How do you cover a patch of oily side chains when charged ones lie right beside it? That was the problem posed by this site on a Fic/DOC family protein from Bacteroidota, where helices displayed phenylalanines and leucines among aspartates and glutamates. Taking water away from a nonpolar surface is favorable, but taking it away from a charge is costly unless a partner is supplied.

The target had this sequence: MFVTTKDGCIEYVAATPFEVPSEMDKLYTDLEILLNTELTISETFFFASMIHLVFVKIHPWNDGNGRSGRLFEKWFLAQKLGNKAWFVQSEKYYYTQHETYYSNIRALGLEYQDLDYSKALSFLLMLPKSVT

The starting design was a minibinder of 71 residues: QPPGRFEPLLRARARIRGIVEEVEGEAKDPDDLIRTAQEIVDEYKDSDPDAAEVALLAAVLLILEGKKLSQ

A model of the two together, with the target as the first chain:
């Protein structure tokens, strides 16, 4: 599936329909393990933003993948941090830094099978910067 | 049940923590932590592509925790 801008330009190529079930199963396995693992605050931020990034790159739904990725991120933060998750204004930060947000996602590459997660550092640092 | 994507990271946490502590102990320029973190990620990717995400976790921890040393 092609992920496109409002102007129809290709941003990246999501997982194929045949890959989606397996990639989602791996992500759900990760979520189960992470929920049952003690994490430091820094580790929690890392994994929350990785869940978000992996989800949007899989792109499992016809619509709402960006919102769902951000929702998974926020939900995971709330599970680990409780009330402290209130100080993470990620939705506001991603909205005000929208061009940077999408650019950081594109940095991993175009094709799903060729994604280079070593390029994810700038994306992963956005969530901590959203703390008020 | 298939292994998750992050399982290697969880297995490597002790090694990752050691990397972070070593670099924090030798931190010379807190303003360059982002550049240093990316260099660590690139080095591990070149030596072992499967280790790139391990190095990415170490890089994020270094940046988030290294700022405490600069204050």
């Amino acid at each position: 599936m092609f992920v496109t801008t409002k102007d129809g330009c290709i941003e990246y190529v999501a997982a194929t329909p045949f890959e989606v079930p397996s990639e989602m199963d791996k992500l759900y396995t990760d979520l189960e393990i992470l929920l049952n693992t003690e994490l430091t605050i820094s580790e929690t931020f890392f994994f929350a933003s990785m869940i978000h990034l992996v989800f949007v790159k899989i792109h499992p739904w016809n619509d709402g993948n960006g919102r769902s990725g951000r929702l998974f991120e926020k939900w995971f933060l709330a599970q680990k941090l409780g009330n402290k998750a209130w100080f993470v204004q990620s939705e506001k930060y991603y909205y005000t830094q929208h061009e940077t947000y999408y650019s950081n996602i594109r940095a991993l590459g175009l094709e799903y099978q060729d994604l280079d997660y070593s390029k994810a550092l700038s994306f992963l640092l956005m969530l901590p910067k959203s703390v008020t | 049940q298939p292994p998750g994507r992050f399982e290697p990271l969880l297995r490597a946490r002790a090694r990752i923590r050691g990397i972070v502590e070593e670099v924090e102990g030798e931190a010379k320029d807190p303003d360059d932590l982002i550049r240093t973190a990316q260099e660590i990620v690139d080095e591990y990717k070149d030596s072992d592509p499967d280790a790139a995400e391990v190095a990415l976790l170490a890089a994020v921890l270094l940046i988030l925790e290294g700022k405490k040393l600069s204050q």

Nothing here was measured at the bench; every structure and every effect on binding was a computational prediction.

In the starting model, the binder's first helix lay against the target's L34 and F47, its second touched the loop at target S118, and its third crossed target F46, L121 and L124. A script chose substitutions and applied them to the best design so far, which I will call the reference.

We begin with L10H, in the first helix, where the leucine rested against the target's L34 and F47. With L10H in place, the binder was predicted to roughly match the reference, which stayed as it was. The histidine kept target L34 and traded F47 for I33. Its ring may have covered enough of this edge of the patch to stand in for leucine.

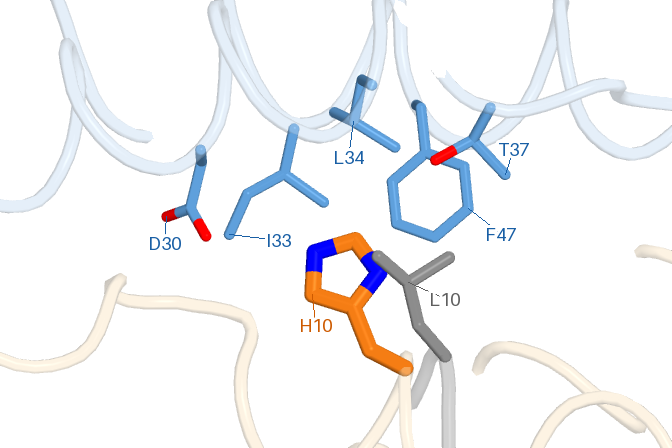
L10H near target I33, L34 and F47, with the old side chain in gray, the new one in orange and target residues in blue. In every panel, a dashed line is a polar contact in that particular model; the text follows the consensus of the predictions, so the two can differ.

A59S changed a third-helix alanine that only grazed the target's L121. Versus the reference, this variant was probably an equally good binder, according to the prediction, and it was not kept. Serine made the same glancing contact, so the added hydroxyl presumably had little to gain or lose.

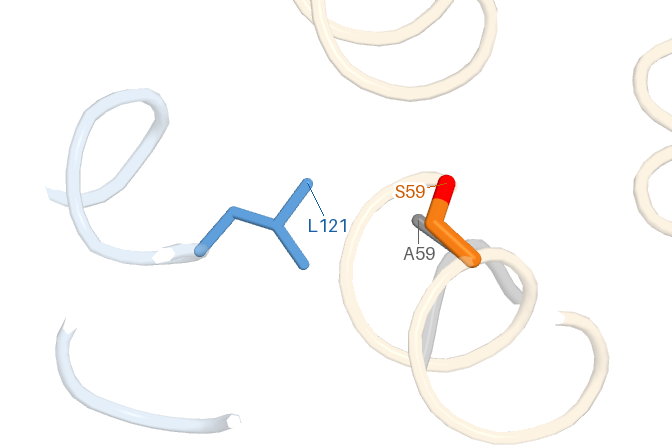
A59S beside target L121.

Next came L57K and L61M, both in the third helix. Binder L57 had touched target F46, and binder L61 had touched target S42 and E43. Once these substitutions were made, the modelled interaction was strengthened, and this became the reference. Methionine kept its predecessor's partners, while lysine lay along target F46 and F47 and formed a salt bridge with E43. A hydrocarbon stem with a charged tip plausibly suited this boundary between rings and acid, though the gain belonged to the pair.

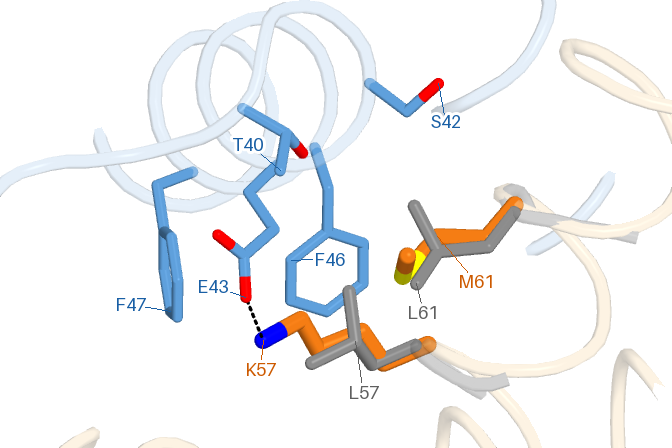
L57K and L61M with target S42, E43, F46 and F47.

On that background, E53R and L64K altered opposite ends of the same helix. The glutamate had leaned on target Y117, and the leucine on target S42, F45 and P128. With both in place, the binder was predicted to underperform the reference by a wide margin. It could not be placed reliably on the target, so there were no new contacts to read. Putting a charge into the leucine's largely nonpolar niche may have hurt, but so may the charge reversal at position 53.

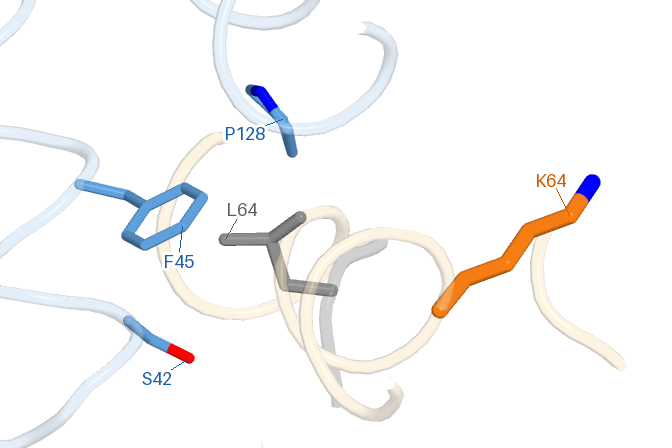
L64K with target S42, F45 and P128.

K57R exchanged one positive residue for another, at the lysine that spanned target E43, F46 and F47. Versus the reference, the K57R variant was predicted to be much the weaker binder. Arginine held the salt bridge and target F46 but lost F47, and binder K45, E53 and M61 each gave up a contact. I infer that charge alone was insufficient, and that the broad guanidinium group fitted less well than lysine's compact tip.

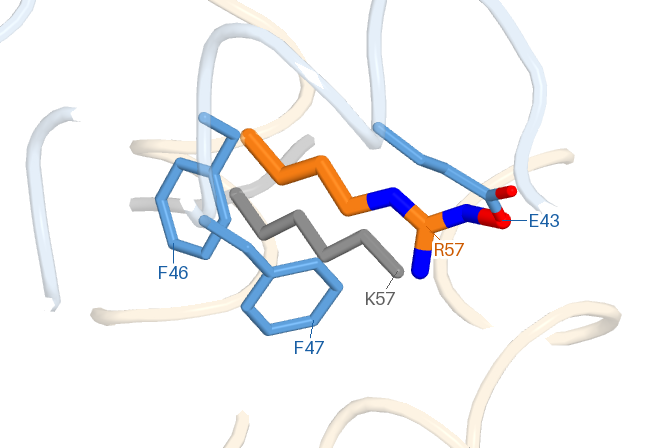
K57R with target E43, F46 and F47.

E53L replaced the binder glutamate that lay against target Y117. Once it was made, the computed interaction grew stronger, and the substitution was carried forward. The leucine only brushed target M50 and Y117. Elsewhere, binder R5 left target Y117 for a salt bridge and backbone hydrogen bond with target E23, near the like charge of K26, while binder K45 lost its salt bridge to target D116. The benefit may have come from removing a charge beside nonpolar surface, or from that rearrangement.

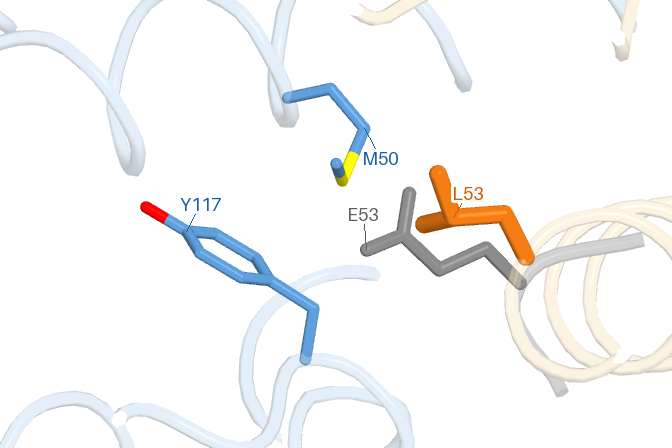
E53L with target M50 and Y117.

With L10G we return to the binder leucine that covered target L34 and F47. With glycine in place, the binder fell far short of the reference in the prediction, and no trustworthy bound arrangement emerged. Histidine had been tolerated here, so leucine itself was not essential. More likely the position needed some side-chain bulk, and glycine may also have loosened the helix.

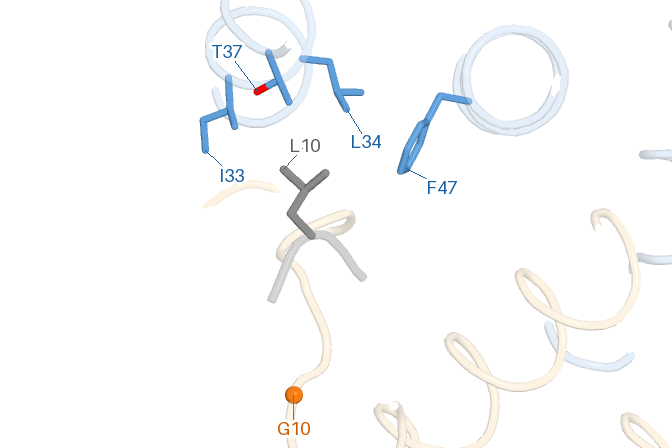
L10G laid onto the earlier design's pose, with target I33, L34 and F47.

The next variant combined R5K, A59R and I63V. In the binder's opening loop, R5 had bonded to target E23 and D30 and touched K26 and V54; in its third helix, A59 had skimmed target L121 and I63 had met target L125. Versus the reference, this was expected to be a far weaker binder. The lysine kept the backbone bond to target D30 but lost E23, the new arginine lay on target L121, and valine retained target L125. Losing the salt bridge was one plausible cause, although the three effects could not be separated.

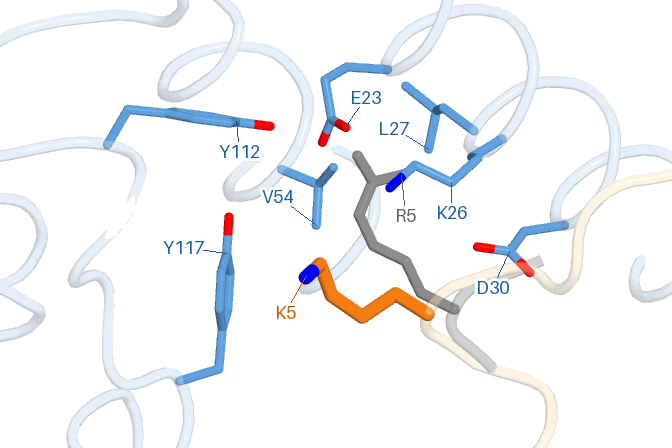
R5K with target E23, K26, D30, V54 and Y117.

F6Y, L9V and A37N also arrived together. In the first helix, F6 had nestled among target D30, L34, F47 and M50, and binder L9 had covered target F46 and F47; in the second, A37 had scarcely reached target L121. Once these were made, the predicted interaction was severely undermined, leaving no dependable model of the complex. A buried tyrosine hydroxyl, a shorter valine or an asparagine ill suited to a helix could each have contributed.

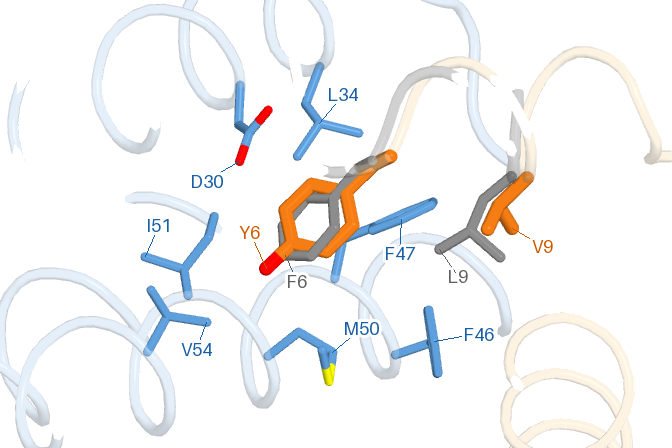
F6Y and L9V with target D30, L34, F46, F47 and M50.

V23A changed a first-helix valine that had no consistent contact with the target. With V23A in place, the binder was predicted to outperform the reference, and so replaced it. Alanine made no lasting contact either, and the interface offered no explanation. Its greater preference for helices might have helped the binder's own fold.

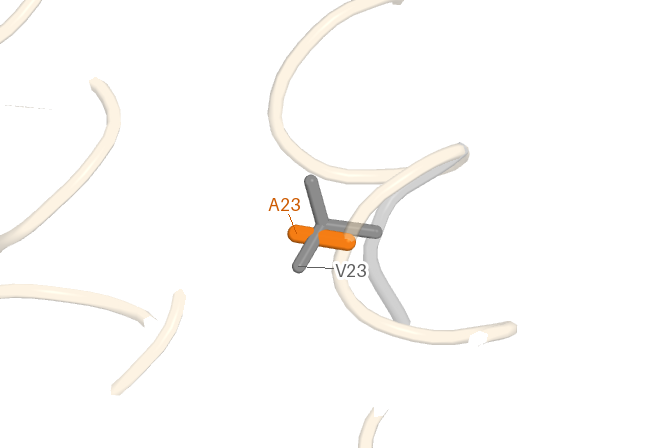
V23A, with no target residue near enough to be drawn.

Then came F6T, R13Q and K67E. Binder F6 had occupied its site by target L34, F47 and M50; binder R13 had paired with target E43 and bonded to the backbone of E38; binder K67 had no regular partner. Versus the reference, the variant was computed to bind much more weakly, and its position on the target was uncertain. Losing the aromatic ring, the salt bridge or both seemed likely reasons, but neither was tested alone.

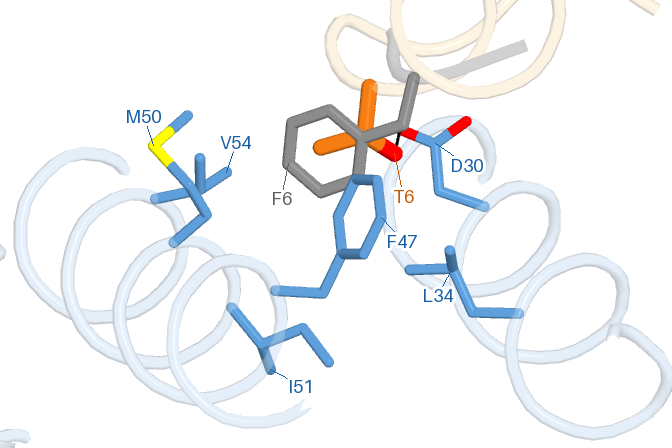
F6T with target D30, L34, F47 and M50.

L9W changed only the binder leucine lying over target F46 and F47. Once it was made, the modelled interaction was greatly weakened. Yet tryptophan kept both partners and added target M50, so the contacts did not explain the drop. Perhaps the large ring strained the fit between the helices. Touching more of the target was no guarantee of a better design.

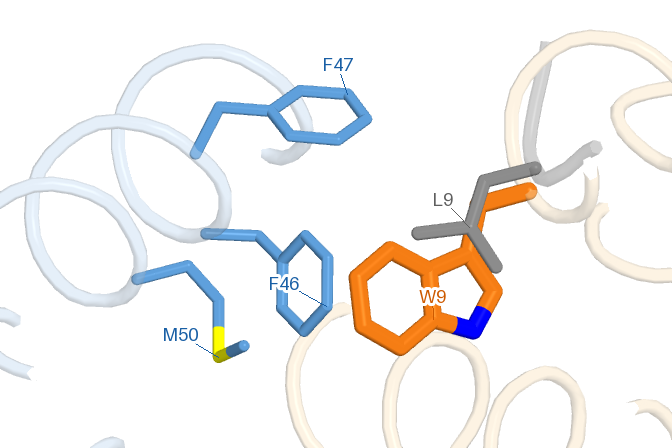
L9W with target F46, F47 and M50.

E65F replaced a third-helix glutamate that touched target S42 and hydrogen-bonded to it. With E65F in place, the binder was predicted to underperform the reference. Phenylalanine found no stable contact, which suggested that a useful polar bond had been exchanged for a ring with nothing to cover.

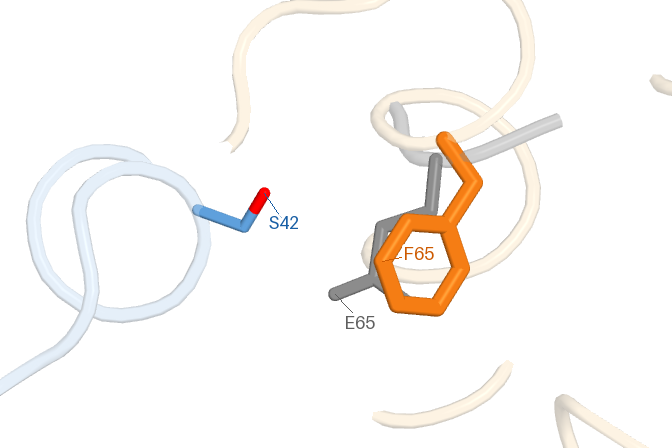
E65F beside target S42.

L56F concerned a third-helix leucine seated among target F46, A120, L121 and L124. Versus the reference, the L56F variant was the weaker binder by a large predicted margin. The ring kept target L121 and L124 and reached S118, but lost F46 and A120. A branched leucine apparently fitted a recess that a flat, rigid ring could not.

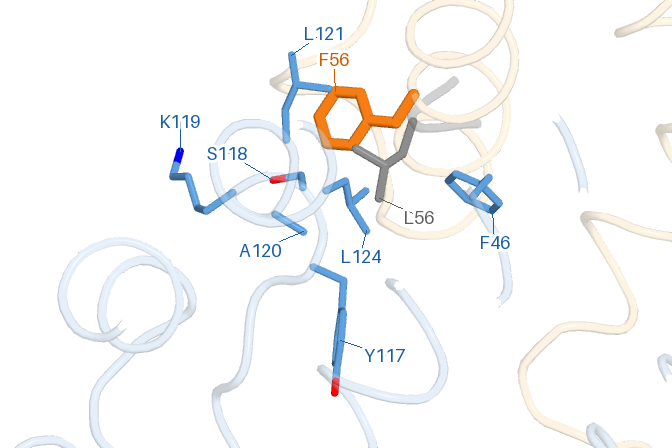
L56F with target F46, S118, A120, L121 and L124.

P2K altered a proline in the binder's opening loop that lightly touched target T29. Once it was made, the computed interaction was essentially preserved, and the reference stood. Lysine touched that threonine just as lightly, so this side chain probably contributed little.

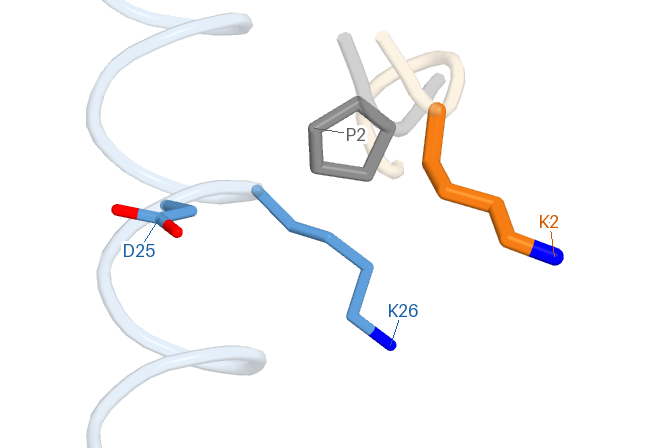
P2K near target D25 and K26.

P30E and V41I, in the second helix, were tried with A52Q, in the third. Of the old residues, only V41 had a steady partner, target S118. With all three in place, the binder was predicted to outperform the reference, and they were kept. Isoleucine held target S118 and reached L121, which binder I63 now also touched. Glutamine grazed target D116, and the new glutamate made no consistent contact. Fuller coverage of target L121 was a reasonable explanation, though no variant isolated it.

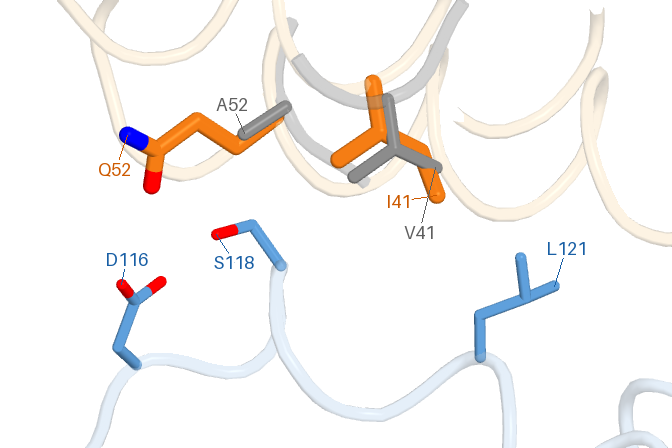
V41I and A52Q with target D116, S118 and L121.

That variant was the best overall. It carried V23A, P30E, V41I, A52Q, E53L, L57K and L61M, and was predicted to bind far better than the starting design, with a confidently modelled interface.

Its sequence was: QPPGRFEPLLRARARIRGIVEEAEGEAKDEDDLIRTAQEIIDEYKDSDPDAQLVALKAAVMLILEGKKLSQ

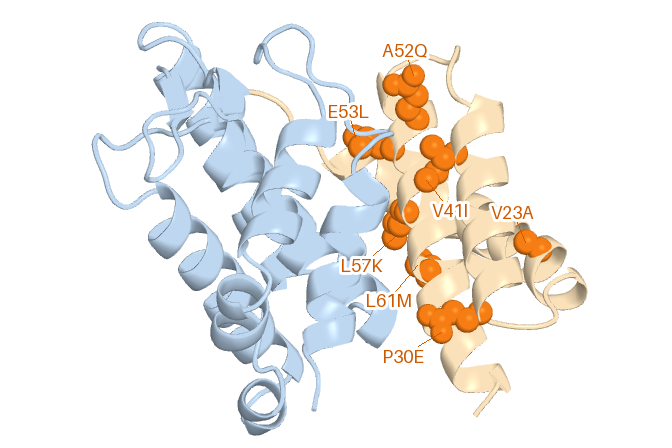
The final complex, with the target in pale blue, the binder in pale orange and side chains that differ from the start as orange spheres.

So what did this target want? The predictions favored a closely fitted nonpolar center: binder F6, L9 and L10 over the target patch of L34, F46 and F47, and binder L56 and V60 against target F46 and L124. Binder I41, I63 and L64 extended that cover to target L121, L125 and P128. Around the center they favored well-placed polar partners, with binder R5 at target E23, binder R13 and K57 at target E43, and binder E65 at target S42. Lysine was preferred to arginine at binder position 57, leucine to glutamate at 53, and, away from the interface, alanine to valine at 23.

In the binder, the predictions argued against tryptophan at 9, phenylalanine at 56 or 65, and glycine at 10. Less certainly, because other substitutions came along, they also discouraged replacing R5, F6 or R13, or putting a charge at 64. The favored design matched side-chain size to the oily patch and met the neighboring acids with positive charges of the appropriate shape.